# Reading a minibinder interface, mutation by mutation

The starting design is a 70-residue helical minibinder that rests mainly through its first two helices on a largely hydrophobic patch of its target, a MAE-28990/MAE-18760-like HEPN domain-containing protein from Streptococcus. Every structure and binding outcome here is computed, and none is measured.

Target: MTEYEKLKMEINHFINVISIYEKSIMGIPNVLNNLFEIQIESISEDLFEQEYRLQIKNRDNFEAIVKIMKSNSILMLYNLVESTIRVSMLDYYSCLNDKQLSFSQAIESIQKLWVKNHLNQTNSNELNQKVFNLILNVINNNYSVEIERESFHLSGNADVKEMKRILETHGITYNNDSFRDFGGALLTIKNKRNYLAHGNISFEDNGGRFSIQDINELKDKTYQCLDYFISLINSAITNQEFMSQDL

Starting design: MDEDEESFRELLQRIVELLAAAGDDDAIYEFIFRLDDPEIKNMSEDGFMEELEDMLDEPEDSEDDNDDDD

Modelled complex:
């Protein structure tokens, strides 16, 4: 089972529990109200009112829990997006690196990425030596075009725009119409995840803005978008699209 | 180390200093792209040295100065 399939299964289970809990709120029987009344014994004349007050408090708490769970489902969807992009690109790099390409065997996009990554260091004092060694290794044919795993970064910006940027940077062709319907959903997931992670909105307040139908729509669009992204990367690997087609 | 090897290293170092001073990954990419040309790769050592010297003396191409497309 792939990481993608495992994470989808976790998300599906969690959202199903949210749906069950929300339906249970609508069906809470009066017998549960009586159960909580017993725990407040000091006000016997108010027994009937205390029963209602406990029911309302417990219902409010139960509704708050459902809203909090809805916010967590959005975090799980964002984690799926980021994890899927990362795993897919690391698989792409693994396949690319196994080919041990020469410079001319790689497409232009990969050539440029390779040069950029070789020189992308924080220590500018050694730039001349890095450039010298790179060029000398090229002249001596003592190299292969490889992209290090550590060079791939996502920094809380995973959405359709970032997917397109990654595909374009790697010279992978995609159809804009195939992404058209997903941008709003993935942007919502990213923005809400960032607000939640930074404490800009509470989990309850955020979750209260979404029906279970809204959550399922975000889920379905996320899955469809990621299925397409995965298909592009798998096709690029299968067809070795990182290799130059100069026969 | 003979004189030809030392001359090559000195020439290469001067080219690298110019490329690094430009501060542009694209310049380094373009230089590597030129080096990968089969005509360059198949040169004799003397021919390659001359090619490197020619690269040092080349002015920027006037193609970059064409503002009329705007």
């Amino acid at each position: 089972m792939t990481e993608y399939e495992k994470l989808k299964m976790e998300i599906n289970h969690f959202i199903n529990v949210i749906s069950i809990y929300e339906k249970s709120i609508m069906g809470i029987p009066n017998v549960l109200n009586n159960l909580f009344e017993i725990q407040i014994e000091s006000i016997s004349e108010d027994l009937f009112e205390q029963e209602y007050r406990l029911q309302i408090k417990n219902r409010d708490n139960f509704e708050a829990i459902v809203k909090i769970m809805k916010s967590n489902s959005i975090l799980m969807l964002y984690n799926l997006v980021e994890s899927t992009i990362r795993v897919s690109m690391l698989d792409y790099y693994s396949c690319l690196n196994d080919k041990q390409l020469s410079f001319s065997q790689a497409i232009e996009s990969i050539q440029k990425l390779w040069v950029k990554n070789h020189l992308n260091q924080t220590n500018s004092n050694e730039l001349n030596q890095k450039v010298f060694n790179l060029i000398l290794n090229v002249i001596n044919n003592n190299y292969s075009v490889e992209i290090e795993r550590e060079s791939f970064h996502l920094s809380g910006n995973a959405d359709v725009k970032e997917m397109k940027r990654i595909l374009e940077t790697h010279g992978i062709t995609y159809n804009n119409d195939s992404f058209r319907d997903f941008g709003g959903a993935l942007l919502t997931i990213k923005n809400k995840r960032n607000y939640l992670a930074h404490g800009n909105i509470s989990f309850e307040d955020n979750g209260g803005r979404f029906s279970i139908q809204d959550i399922n729509e975000l889920k379905d669009k996320t899955y469809q978008c990621l299925d397409y992204f995965i298909s592009l990367i798998n096709s690029a690997i299968t067809n070795q699209e990182f290799m130059s087609q100069d026969l | 180390m003979d004189e030809d090897e030392e001359s090559f290293r000195e020439l290469l170092q001067r080219i690298v200093e110019l490329l690094a001073a430009a501060g542009d990954d694209d310049a380094i990419y373009e230089f590597i792209f030129r080096l990968d040309d089969p005509e360059i790769k198949n040169m004799s050592e003397d021919g390659f040295m001359e090619e490197l010297e020619d690269m040092l003396d080349e002015p920027e191409d006037s193609e970059d100065d064409n503002d009329d497309d705007d």

Throughout, residues numbered above 100 belong to the target, and the rest to the binder. Helix 1 lies along L127, N128, V131, F132, L136 and I139, while helix 2 covers a surface that includes F103, V115, L119 and I135. Each candidate is built on the current lead, initially the starting design, and compared with it.

## 1. L35N+D36E

In helix 2, L35 touches I139, and D36 meets F103 and S104. Is any binding penalty predicted from L35N+D36E?

Result: Yes, a large one. No reliable pose emerges. Polar asparagine probably suits I139 poorly, though the two mutations' effects cannot be separated.

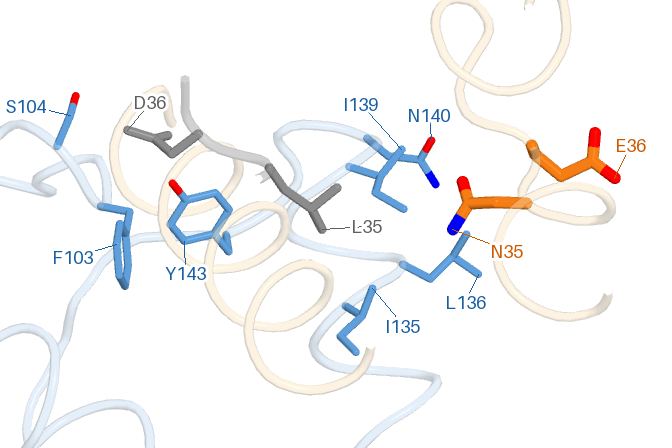
L35N+D36E overlaid on the lead's pose near F103, S104 and I139, with old side chains gray, new ones orange and target residues blue. Dashes in these pictures mark polar contacts in a single prediction; the text goes by what most predictions agree on, which may be fewer bonds.

## 2. F8W+L35F

F8 in helix 1 and L35 both rest against I139. Is predicted binding lost with F8W+L35F?

Result: Yes, it declines sharply, again without a trustworthy pose. Both side chains stay hydrophobic but grow, which may crowd the space around I139.

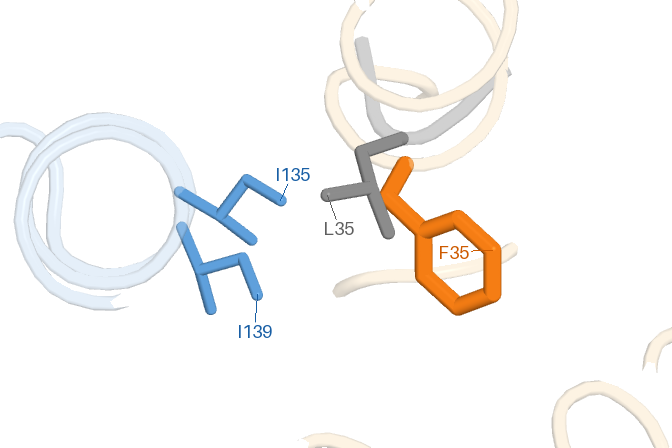
L35F beside I135 and I139.

## 3. R9Y+Q13E

In helix 1, R9 grazes F132 and L136, and Q13 leans on F132. Which should bind more tightly, R9Y+Q13E or the current lead?

Result: The candidate, by prediction, and both mutations are carried forward. Y9 and E13 keep the old contacts, so these don't explain the gain. Tyrosine may suit the hydrophobic surroundings better than charged arginine.

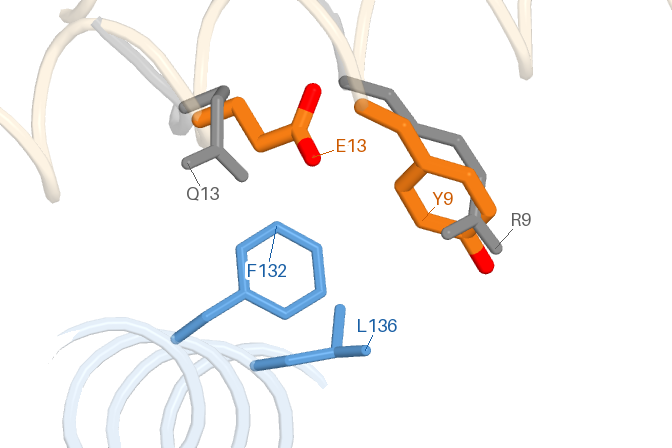
R9Y+Q13E beside F132 and L136.

## 4. A20V+F33Y

A20 in helix 1 touches L127 and N128, while F33 in helix 2 meets F103. Does A20V+F33Y carry a predicted binding penalty?

Result: None; it brings a bonus and becomes the current lead. V20 keeps both partners and also reaches V131, plausibly filling space that alanine leaves empty. Y33 retains a ring against F103. Either mutation could contribute.

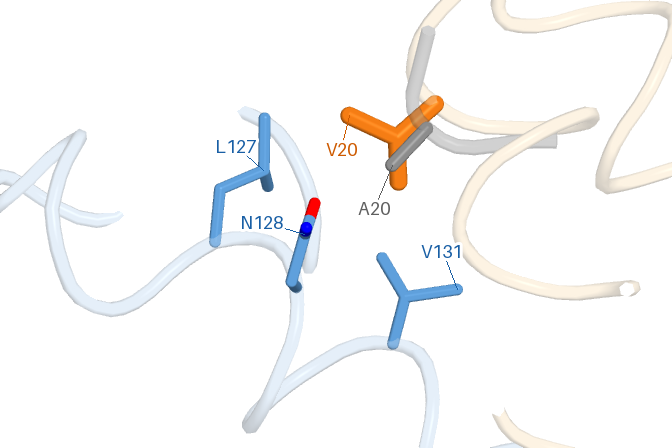
A20V with L127, N128 and V131.

## 5. D25E+Y33L+F48W

D25 in helix 2 touches L119, Y33 meets F103, and F48 in helix 4 reaches I139. Is binding expected to suffer with D25E+Y33L+F48W?

Result: Yes, predicted binding declines, so the lead stays. All three positions keep their partners, and E25 adds K116. L12 gains I135, while F8 loses a contact the lead makes with L136. These shifts offer no clear explanation, though leucine may match F103 less well than a ring does.

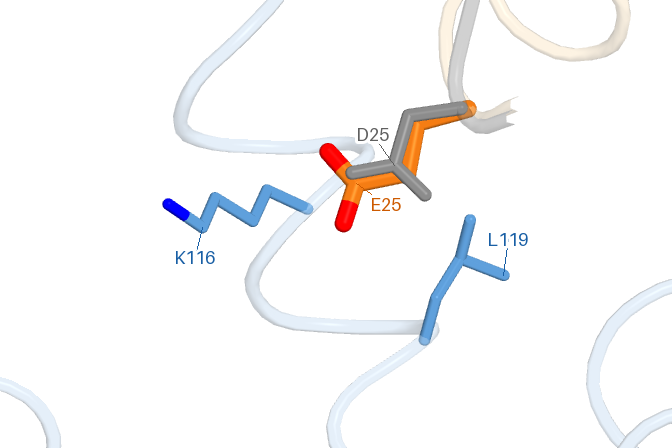
D25E beside K116 and L119.

## 6. V16A+L19V

In helix 1, V16 sits against N128, V131 and F132, and L19 brushes I135. Between V16A+L19V and the current lead, which is the tighter predicted binder?

Result: The lead, by far. A16 loses N128, V19 makes no lasting contact, and F8 and I28 slip off L136 and V131 respectively. Shrinking both side chains probably leaves the interface underfilled.

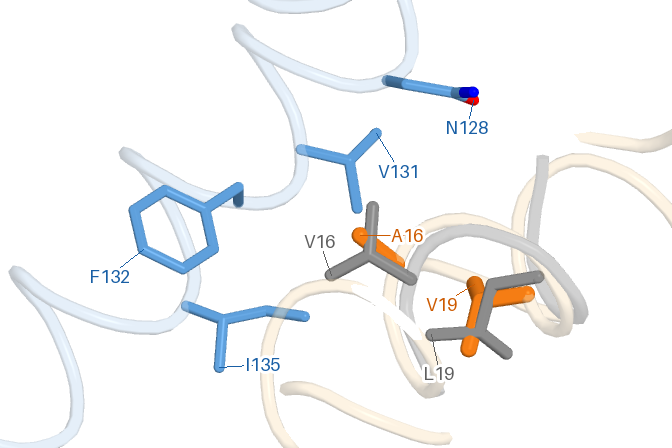
V16A+L19V near N128, V131, F132 and I135.

## 7. S7R+E17A+Y29W

In helix 1, S7 makes no lasting target contact and E17 skims N128. Y29 in helix 2 touches F103, Q111, K112 and V115, hydrogen-bonding to Q111. Any computed binding penalty from S7R+E17A+Y29W?

Result: None; predicted binding improves, and all three join the lead. W29 keeps tyrosine's partners and adds E108, its larger ring covering more surface while still hydrogen-bonding to Q111. R7 and A17 gain no contacts, making tryptophan the likeliest contributor, although it is not tested alone.

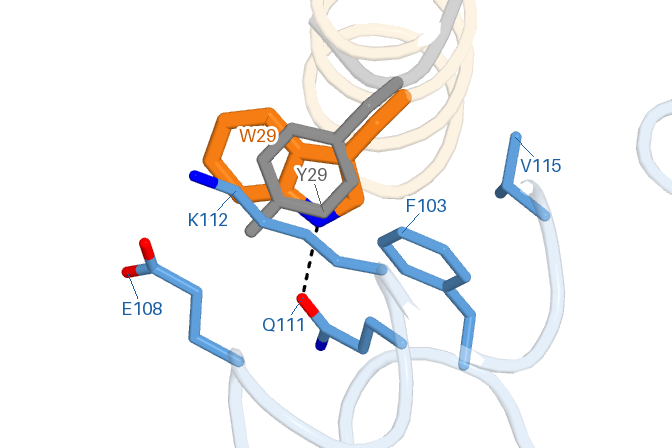
Y29W among F103, E108, Q111, K112 and V115.

## 8. E13R+V16I

E13 rests on F132, next to V16 on N128, V131 and F132. Does E13R+V16I cost predicted binding?

Result: Yes, heavily, and the binder docks differently. R13 moves to F103, E108, Q111 and K112, hydrogen-bonding to Q111, while I16 meets F103, L134 and V138. Helix 1 thus occupies helix 2's former site, so the new contacts replace existing ones.

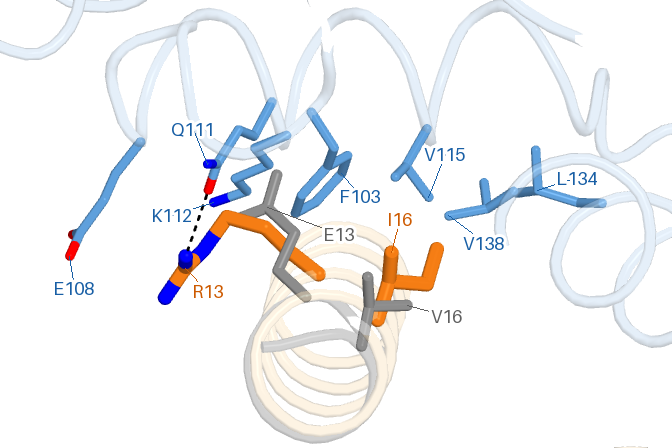
E13R+V16I, with the two designs superimposed, near F103, E108, Q111, L134 and V138.

## 9. E13R+V16I+D25L

The same pair now comes with a change at D25, which touches L119. Which does the modelling favor for binding, E13R+V16I+D25L or the current lead?

Result: The lead, though by less than in candidate 8. The usual pose holds: R13 stays on F132, I16 trades N128 for I135, and L25 touches K116 and L119. L12 gains I135, but F8 loses L136 and I139. Leucine against L119 may help hold the pose without offsetting the other two mutations.

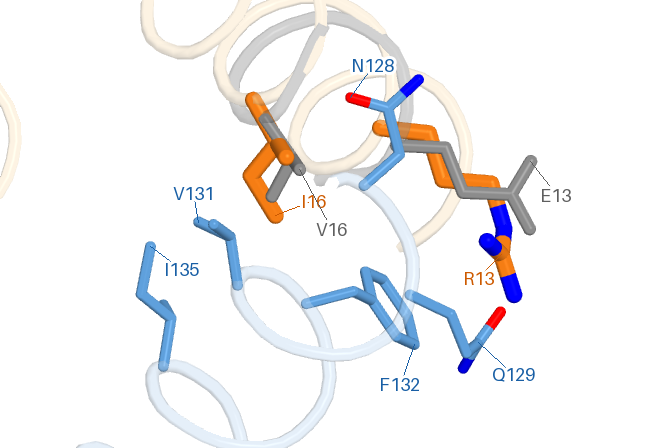
E13R+V16I near N128, V131, F132 and I135.

## 10. L12W+V16A

L12 in helix 1 spans F132, L136 and I139, a turn from V16 on N128, V131 and F132. Is a binding penalty expected from L12W+V16A?

Result: Yes, a severe one in the prediction. W12 trades L136 for I135, and A16 again loses N128. F8 and L35 leave I139, and I28 leaves V131. Bulk at one position apparently cannot make up for a hollow at the other.

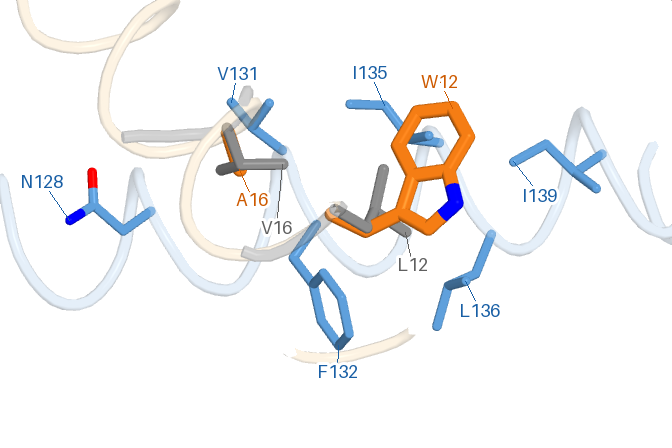
L12W+V16A near V131, F132, I135, L136 and I139.

## 11. Y9F+F31E

Y9 by now lies against F132 and L136, and F31 in helix 2 covers I135. Is modelled binding lost with Y9F+F31E?

Result: Yes, it falls steeply, with no dependable pose. Y9F only removes a hydroxyl, so the likelier cause is placing charged glutamate where a ring covered hydrophobic I135.

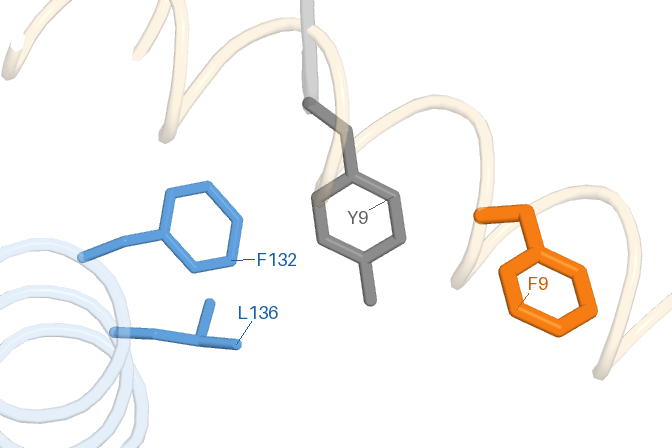
Y9F overlaid on the lead's pose beside F132 and L136.

## 12. L12I+V16I+F48Q

L12 and V16 flank F132, while L12 and F48 both touch I139. Compare L12I+V16I+F48Q with the current lead: which is predicted to hold the target more tightly?

Result: The lead, by a wide margin. I12 exchanges L136 and I139 for I135, I16 swaps N128 for I135, and Q48 has no stable target contact. F8 also loses L136. K41 gains a hydrogen bond to N141, seemingly poor compensation for the thinner hydrophobic cover.

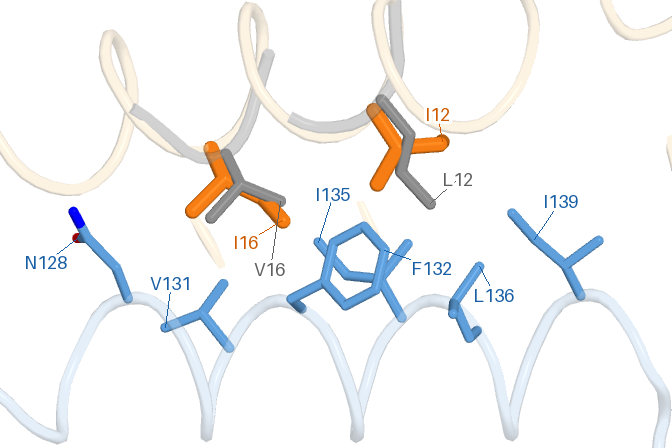
L12I+V16I near V131, F132, I135, L136 and I139.

## 13. E13R+K41M

E13 touches F132, while K41 in helix 3 has no consistent target partner. Any predicted binding penalty from E13R+K41M?

Result: Yes, a large one, with a changed pose. R13 again visits F103, E108, Q111 and K112, forming a salt bridge with E108 and a hydrogen bond to Q111. M41 meets N128, Q129 and F132, with a backbone hydrogen bond to N128. Arginine may encourage this competing pose, though candidate 9 shows it does not force it.

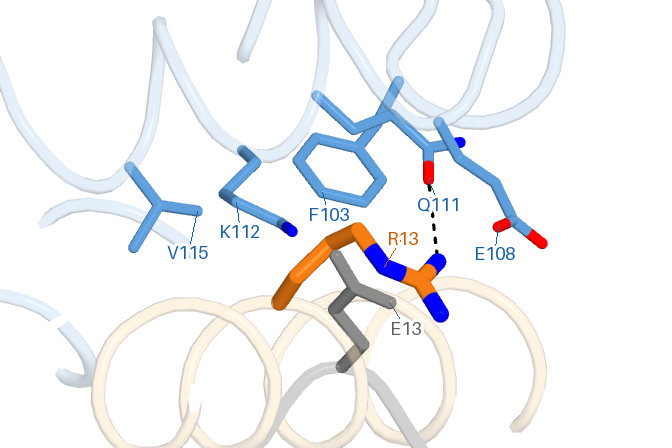
E13R, with the two designs superimposed, near F103, E108, Q111 and K112.

## 14. F8I+D26M

F8 covers L136 and I139, and D26 in helix 2 only brushes K112. Does predicted binding drop with F8I+D26M?

Result: Yes, greatly, and no convincing pose is found. Together with candidate 2, this suggests that phenylalanine's shape matters at position 8, although both tests include a second mutation.

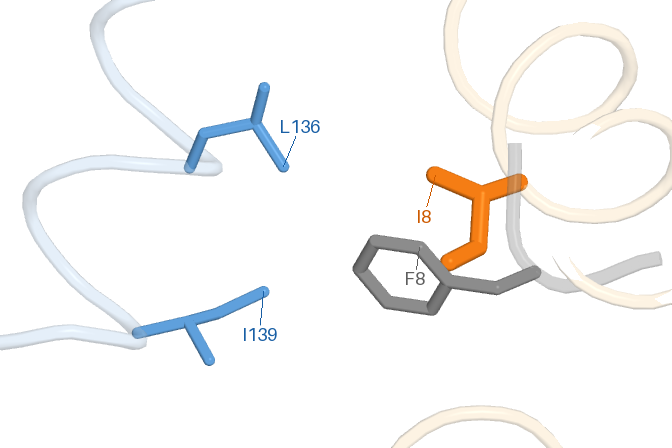
F8I beside L136 and I139.

## 15. L12I+D36G

L12 touches F132, L136 and I139, while D36 meets F103 and now hydrogen-bonds to S104. Which should bind more tightly, L12I+D36G or the current lead?

Result: Neither; they look equivalent in the prediction, so the lead stays. I12 keeps only F132, G36 has no lasting contact, and W29 loses V115. The contacts don't explain this tolerance, but it points toward V16I or F48Q as the source of candidate 12's decline.

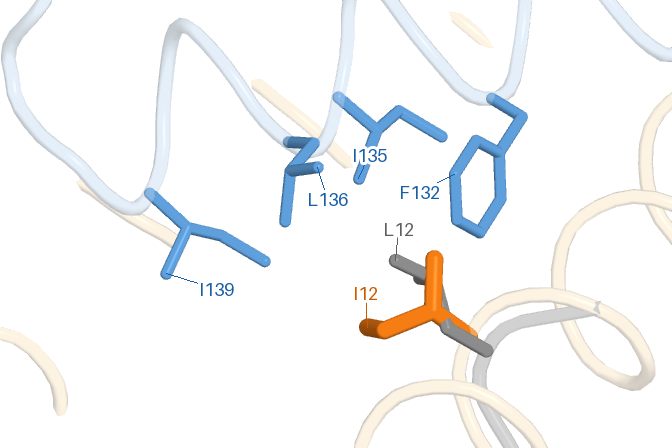
L12I near F132, I135, L136 and I139.

## The final design

The best design is candidate 7, carrying S7R+R9Y+Q13E+E17A+A20V+Y29W+F33Y. Its interface is confidently modelled, and its predicted binding is far better than the starting design's.

Final design: MDEDEERFYELLERIVALLVAAGDDDAIWEFIYRLDDPEIKNMSEDGFMEELEDMLDEPEDSEDDNDDDD

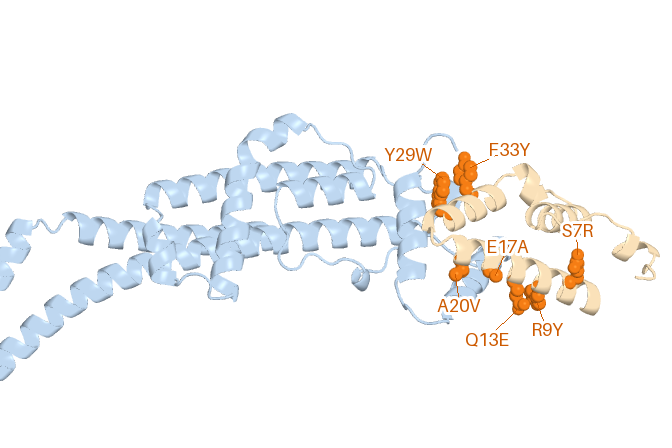
The final complex, with the target pale blue, the binder pale orange and side chains that differ from the start as orange spheres.

## What this target wants

The predictions favor closely fitted hydrophobic side chains on both main helices, though every inference rests on grouped mutations.

On helix 1, they favor phenylalanine at 8 against L136 and I139, tyrosine at 9 beside F132, and valines at 16 and 20 around V131. Position 12 takes leucine or, apparently, isoleucine, and glutamate suits 13.

On helix 2, they favor tryptophan at 29, combining broad packing with a hydrogen bond to Q111, and aromatic rings at 31 and 33 against I135 and F103. I28 and I32, never mutated, supply further hydrophobic contact. L35 and helix 4's F48 help enclose I139, while D36 appears dispensable.

The predictions argue against polar or bulkier replacements around I139, a charge facing I135, alanine or isoleucine at 16, and arginine at 13.